Mutations in a minibinder against a Nocardia asteroides nitroreductase

The starting design was a 94-residue helical minibinder with an acidic tail, modelled against the deazaflavin-dependent nitroreductase of Nocardia asteroides. All structures and effects on binding were computed, and none was measured.

Target: MSANQSKNSHGGFSRWMQHRMNARMNRKIRGGNGTFMGMDVLILNTVGRRSGAPRQTPISWFPGDDGTYLLVASGGKNGHPDWHLNLMGHPEQATIELPGEAPRPVTPRVLTGAERATAWESITSAQPRYGKYQAKSEHEYAVVSLSAR

Starting design: SVDIAEEARAFLKNLFSPRNLRRFLRFLEEEAAEDGDDLPDEVREVLEELRRAARSGSSSSASDEELLRVLARGFLYWFDMNQLDSDDDDDDDD

Co-folded model of the target and the binder:
């Protein structure tokens, strides 16, 4: 077990708070409430890339082409949040839950080139702060399209 | 980034009047009670500092500034960026 994160950064509190806020948001979404501060939110169900353990992550989403759901892989170590790594590591086990609905399988696809550029413009037009965050990041945020199966 | 942290701190200062800070602390206390004995010591320490800050009002102590930075980082990343990672390993490893 590594203790290199035992510093006085309050990292453990931040993670605890995130887990608790995620659990509360998941309960709200499952109860039929999928809006948070003007953003649409769904639950992304993945399995841990290494552990295989189930993970349930509330994530804001944006409408994509042909009824797809766009997610932005912002934050995270080296520009990749854990949910993105889990999703790419085990894409066949990914599902989403829309407000009050049962889990539905999805196929993820990372957008590239002009398709990503068009999606990014739409996302930043809807939520300009994503452009601001990207400008300060050393890593380009992945845009992931989810297609229901 | 340093600029994101400063924006988050300013945002939380505008949100956390003494009334709103007490409401948020109550939410955290309820969540902590559900963890019981599993509550990490670091979380317990931060909650005590938040209780102190909520009682003292607009103190400018270095401890209060650090707590606002911790809250701002966790809240802003959760709210604006969907999911936060830390430098710690969150997946089961070993």

The binder's second, third and fourth helices gathered around a target helix bearing Phe13, Trp16, Met17 and Met21. The end of the fourth reached toward target Phe36, Met37 and Tyr133. Each mutant was made from, and compared with, the best design so far, called the working design.

The first mutant, Trp78Phe, replaced a binder ring that lay against target Met21, Met25 and Phe36 and hydrogen-bonded to Asn22. It was predicted to be neutral and was not kept. In a shifted pose, the phenylalanine met target Met17 and Met21, perhaps offsetting the lost contacts.

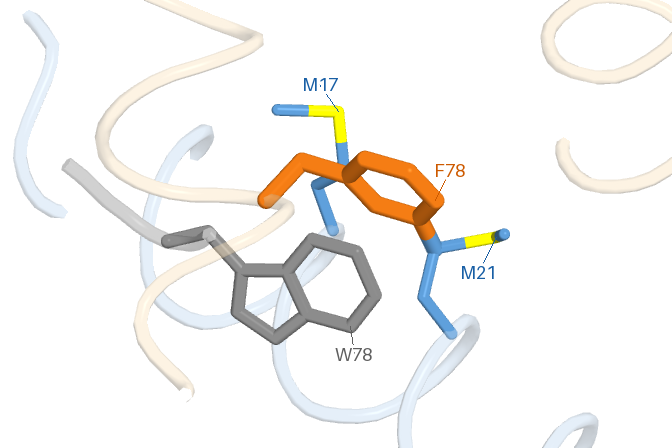
Trp78Phe near target Met17 and Met21, with the old side chain gray, the new one orange and target residues blue. These views use one predicted model apiece and draw its polar contacts as dashes; the text goes by what most predictions agree on, which may be fewer bonds.

Asp87Gln altered a tail residue with no stable partner. The mutant scored level with the working design and was set aside, although the glutamine reached target Arg55 and its backbone bonded to Asp82.

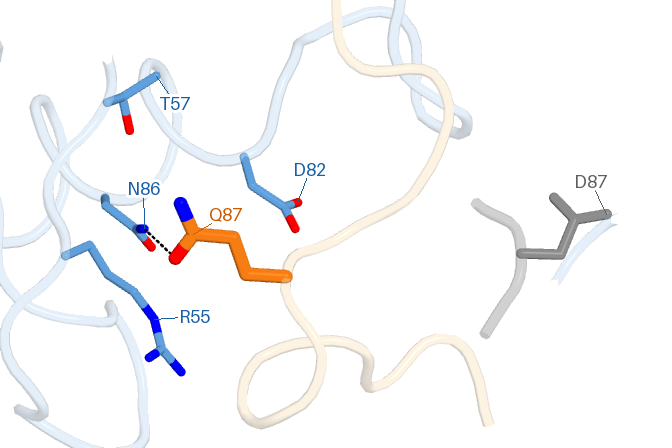
Asp87Gln with target Arg55, Thr57, Asp82 and Asn86.

Asp3Tyr, Glu31Gln and Leu76Phe came together. Binder Asp3 had no steady contact and Leu76 grazed target Tyr133, whereas Glu31 rested on target Trp16 and formed salt bridges with Arg20 and Arg24. The combination was predicted to diminish binding and was dropped. The model could not place it reliably. Losing the Glu31 charge was a plausible cause, though not an isolated one.

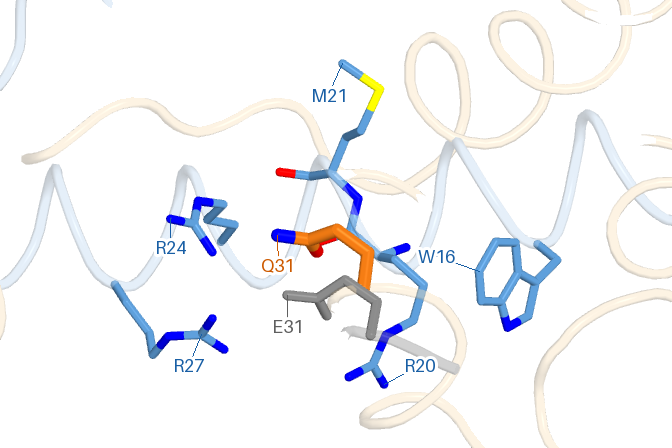
Glu31Gln with target Trp16, Arg20 and Arg24.

Glu34Thr and Asp85Ser changed a binder residue without steady contacts and one that touched target Pro81 and bonded to the backbone of the similarly charged Asp82. The modelled interaction stayed about the same, and neither was retained. Ser85 made only faint contact, so relief of repulsion may have balanced the lost bond.

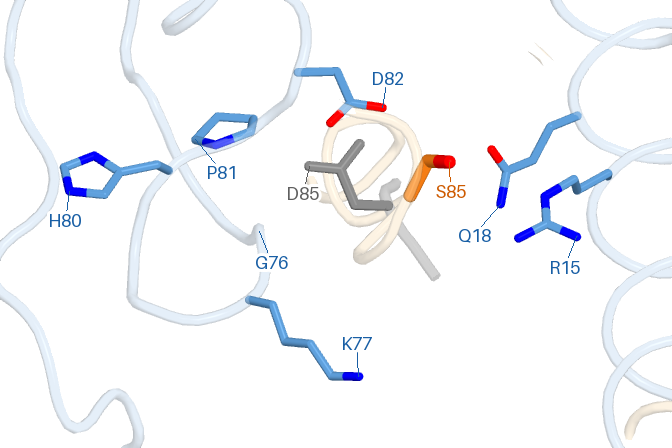
Asp85Ser with target Gln18, Pro81 and Asp82.

Glu34Arg, Phe79Tyr, Asn82Pro and Asp85Gly followed. Binder Glu34 was unengaged, Phe79 lay on target Phe36 and Met37, Asn82 brushed target Pro58, Ile59 and Val72, and Asp85 sat beside target Asp82. This mutant scored above the working design and replaced it. The pose moved, putting Pro82 against target Tyr133 and letting the Gly85 backbone bond to target Gln18. However, Tyr79 lost its partners, Arg34 neared the positive target Arg27, and binder Asp80 gave up its salt bridge to target Arg129. The gain may have come from the overall repositioning.

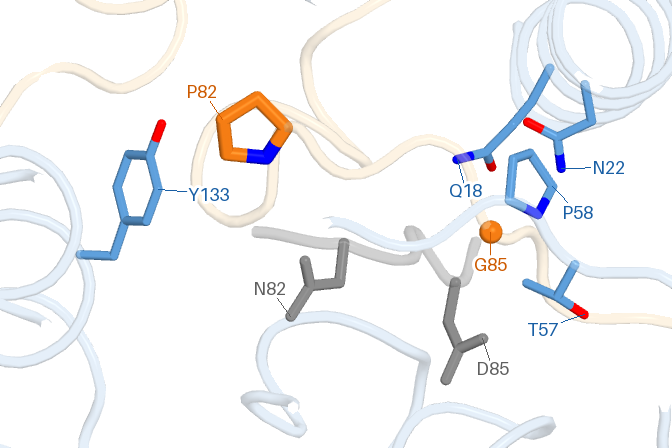
Asp85Gly and Asn82Pro with target Gln18, Asn22, Pro58 and Tyr133.

Gln83Leu replaced a binder side chain in slight contact with target Ile59, Val72 and Trp83. By the model, binding was no more or less likely, and the glutamine stayed. The leucine nestled against target Phe36, Met37 and Met39, but that extra nonpolar contact brought no evident benefit.

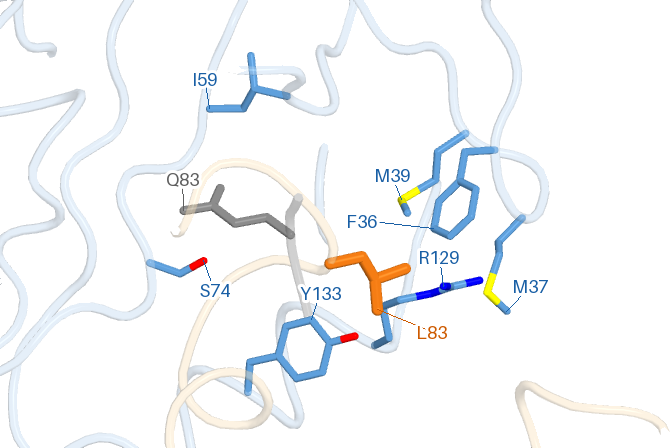
Gln83Leu with target Phe36, Met37 and Met39.

Phe27Val, Val43Pro, Leu47Lys and Ser86Asp were combined. On the target, the old residues had respectively touched Arg20, Met21 and Arg24; Phe13 and Trp16; Phe13, lightly; and Gln18. The set was predicted to be strongly deleterious and was discarded. No dependable pose emerged. A smaller side chain, a proline within a helix and a charge beside target Phe13 could each have disturbed the hydrophobic contact surface.

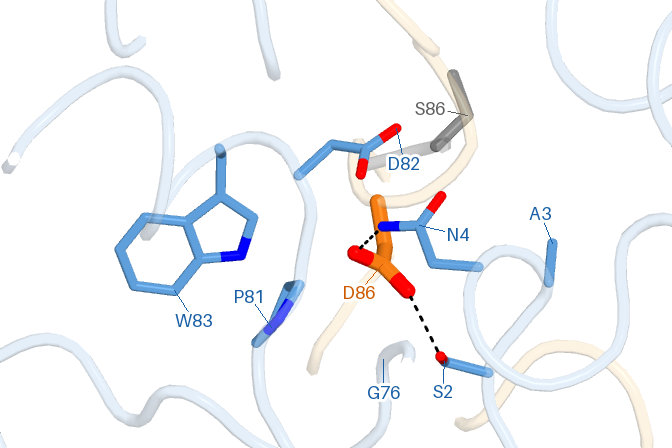
Ser86Asp with target Gly76, Pro81, Asp82 and Trp83.

Trp78Phe was tried on the current working design, where the tryptophan leaned on target Gln18. Predicted binding was essentially unchanged, and the mutation was not adopted. As the pose shifted, the ring again found target Met17 and Met21 while binder Leu84 left target Met25, apparently an even exchange.

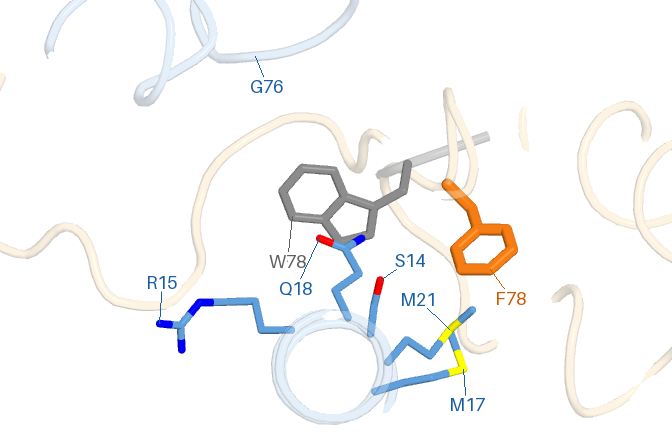
Trp78Phe with target Met17, Gln18 and Met21.

Val46Thr, Asp80Arg and Asp91Ala came next. Binder Val46 touched target His10 and Phe13, Asp80 skimmed target Tyr133 and Tyr141, and Asp91 skimmed target Arg49, Arg50 and Asp82. The modelled interaction got stronger, and all three were carried forward. Thr46 still met target Phe13, but the other two made little or no contact, so the new side chains explained little. A change of pose may have helped, bringing binder Trp78 onto target Phe36 and the Gly85 backbone to target Asn22.

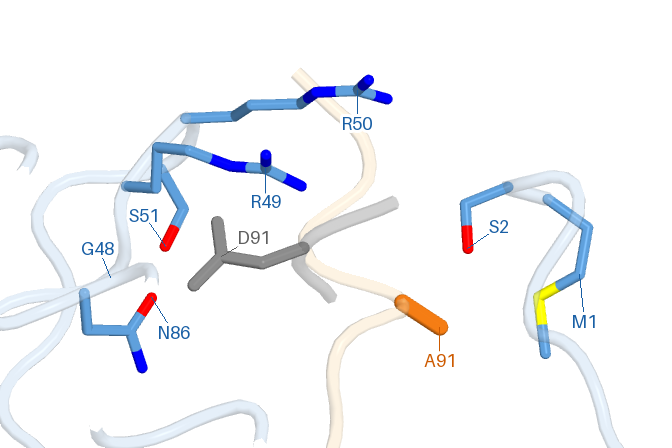
Asp91Ala with target Arg49, Arg50 and Ser51.

Pro82Leu was made alone. The binder's proline had rested on target Met37 and Tyr133, with a backbone hydrogen bond to the latter. The mutation was predicted to boost binding and joined the working design. In a new pose, the leucine settled among target Phe36, Val41 and Pro58 and formed a backbone-to-backbone bond with Ser60. Leucine probably suited this nonpolar pocket, and it also supplied the backbone NH that proline lacks. Elsewhere, binder Glu7 gained a salt bridge to target Arg129.

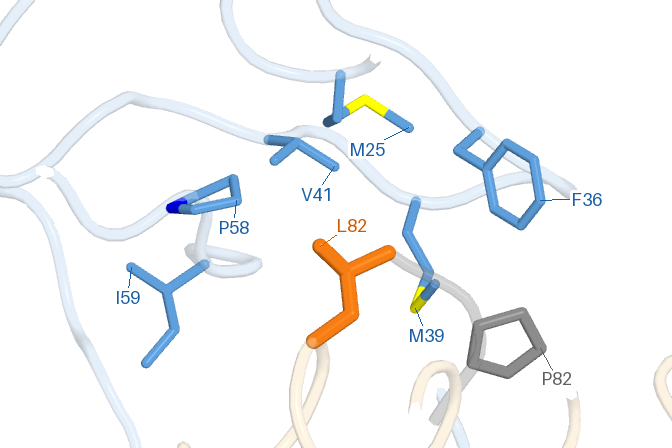
Pro82Leu with target Phe36, Val41 and Pro58.

Leu71Gln changed a binder residue lying against target Phe13 and Met17. It scored below the working design, so the leucine remained. The glutamine only grazed target Met17, and the bridge from binder Glu7 disappeared. A polar amide was probably a poor partner for these greasy side chains.

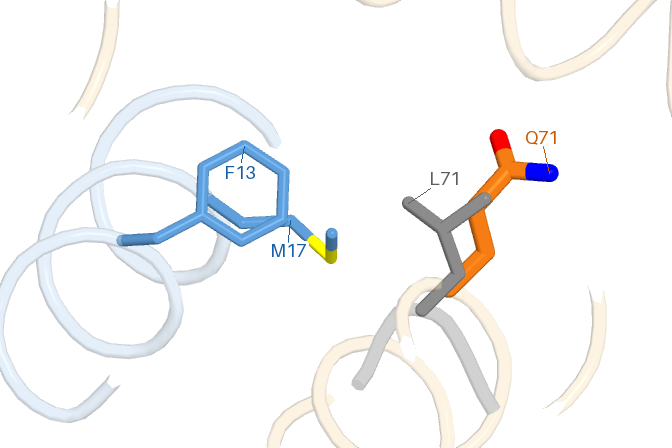
Leu71Gln with target Phe13 and Met17.

Glu42Gln, Gln83Trp and Leu84Ile were introduced together. Binder Glu42 touched target His10 and Gly12. Gln83 lay on target Met39, Tyr130 and Tyr133 and bonded to Arg129 and Tyr133, while Leu84 contacted target Val72, Ser74, Tyr130, Tyr133 and Tyr141. By the model, this mutant was far less likely to bind, and it was abandoned. The tryptophan spread over more of the target but lost the glutamine's side-chain bonds, and Ile84 kept most of its neighbors. The pose shifted, separating binder Gln42 from target Gly12 and binder Leu28 from target Trp16. Added bulk at position 83 may have dislodged the helices, but no mutation was tested separately.

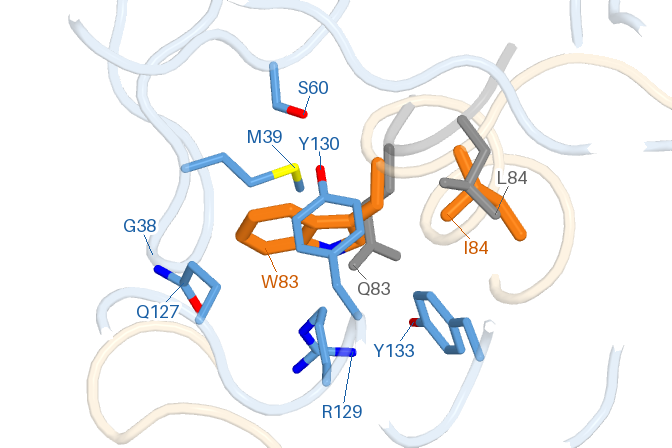
Gln83Trp and Leu84Ile with target Met39, Arg129, Tyr130 and Tyr133.

Glu42Ser and Asp88Glu altered the binder glutamate beside target His10 and Gly12 and a tail residue that brushed target Gly76. The pair was predicted to be neutral and was left out. Ser42 hardly reached the target, suggesting that this edge contact was dispensable. Glu88 formed a salt bridge with target Arg15, while the one from binder Glu7 was lost.

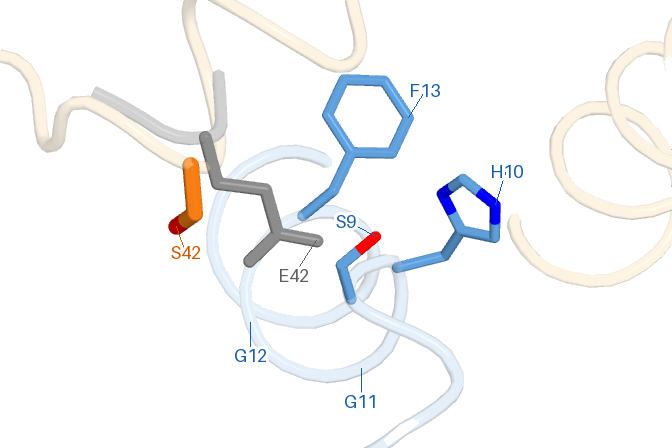
Glu42Ser with target Ser9, His10 and Gly12.

Trp78Phe was then paired with Leu84Gly. Binder Trp78 now touched target Gln18, Met21, Met25 and Phe36 and bonded to Asn22, and Leu84 sat between target Ser74 and the nearby tyrosines. The pair was predicted to be beneficial and entered the working design. Phe78 preserved most of the packing. Gly84 kept the backbone bond to target Ser74 and added one to Trp83, and in the adjusted pose binder Asp3 paired with target Lys136. Since Trp78Phe had been neutral earlier, the small, flexible glycine may have mattered more, although it was never tested alone.

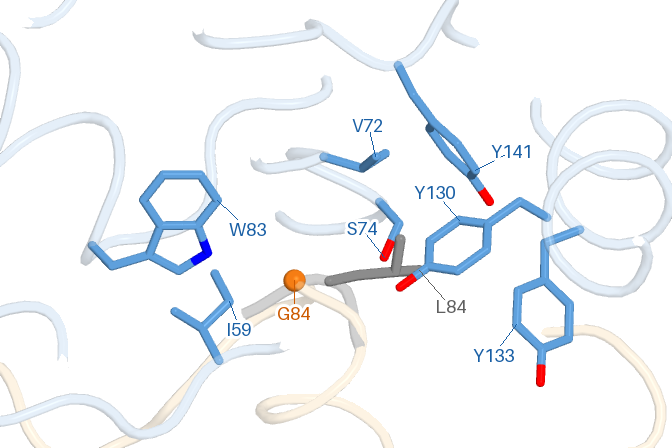
Leu84Gly with target Ser74, Trp83, Tyr130 and Tyr133.

Phe24Met, Gly85His and Asp90Phe changed binder residues that respectively lay on target Met17, skirted the target's Ser74 loop and approached the like-charged target Asp82. The modelled interaction held steady, and none was kept. Met24 preserved the contact with target Met17, and Phe90 removed the repulsion. His85 bonded to target Ser74 as binder Gln83 let go of it, possibly cancelling any gain.

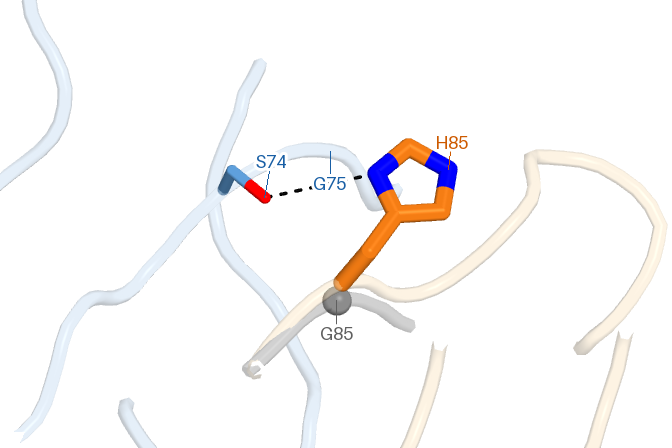
Gly85His with target Ser74 and Gly75.

Leu82Asn restored the starting residue where the binder's leucine now touched target Phe36, Met39 and Pro58 and bonded through its backbone to Ser60. The modelled interaction got much weaker, and the leucine was retained. Asparagine kept the backbone bonds and the contact with target Phe36, but lost Met39 and Pro58. This suggested that the pocket needed a nonpolar side chain and that backbone bonding alone was insufficient.

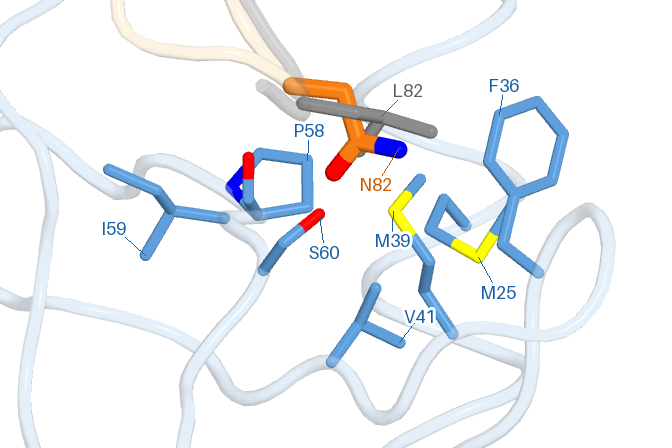
Leu82Asn with target Phe36, Met39, Pro58 and Ser60.

Glu42Asp was combined with Gly85His and Asp90Phe. Binder Glu42 touched target Ser9 and Gly12, Gly85 bordered target Ser74, and Asp90 lay near target Asp82. The mutant scored on a par with the working design, which stood. Asp42 bonded to the target's Gly12 backbone, His85 again engaged target Ser74, and Phe90 met target Arg15. Loss of the salt bridge from binder Asp3 may have offset these additions.

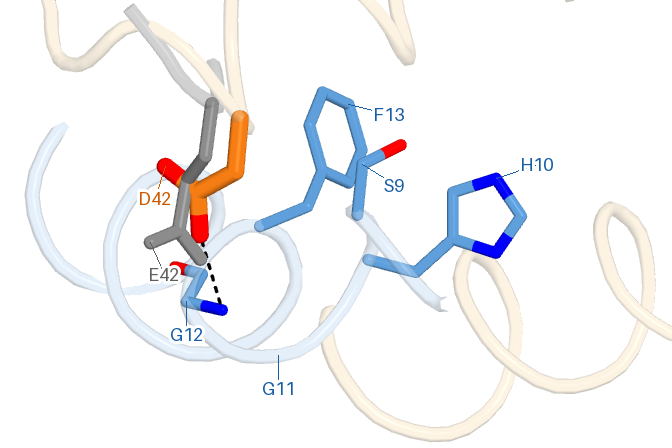
Glu42Asp with target Ser9, His10 and Gly12.

The best design overall was thus the one completed by Trp78Phe and Leu84Gly. It also carried Glu34Arg, Val46Thr, Phe79Tyr, Asp80Arg, Asn82Leu, Asp85Gly and Asp91Ala. It scored far above the starting design, and its interface was predicted with confidence.

Final design: SVDIAEEARAFLKNLFSPRNLRRFLRFLEEEAARDGDDLPDEVRETLEELRRAARSGSSSSASDEELLRVLARGFLYFYRMLQGGSDDDDADDD

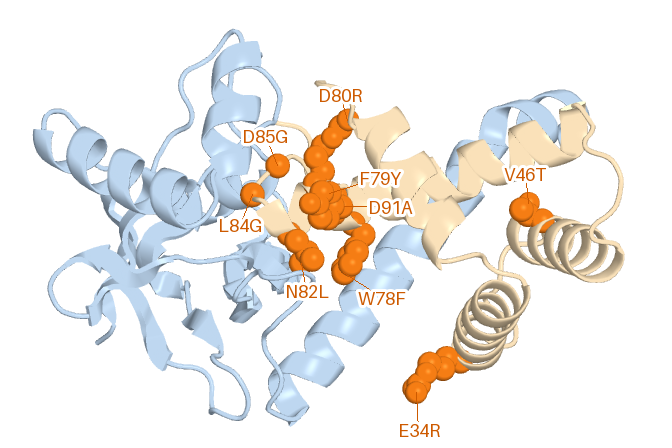
The final complex, with the target pale blue, the binder pale orange and side chains that differ from the start as orange spheres.

The predictions favored two hydrophobic anchors. One covered the target helix from Phe13 to Met21, using binder Phe24, Phe27, Leu28, Val43, Leu47 and Leu71, with Glu31 and Asp35 answering target Arg20 at its edge. The other placed binder Phe78, Tyr79 and especially Leu82 around target Phe36, Met39 and Pro58. Beyond it, the favored design used Gln83 to bond to target Tyr133 and glycine at position 84 to pair backbones with target Ser74. The clearest changes to avoid were polar side chains at binder positions 71 and 82. Less certainly, because they came in combinations, the predictions disfavored neutralizing Glu31, putting proline or charge into the third helix near target Phe13, and placing tryptophan at position 83. Extra contacts from the acidic tail brought no clear predicted gain.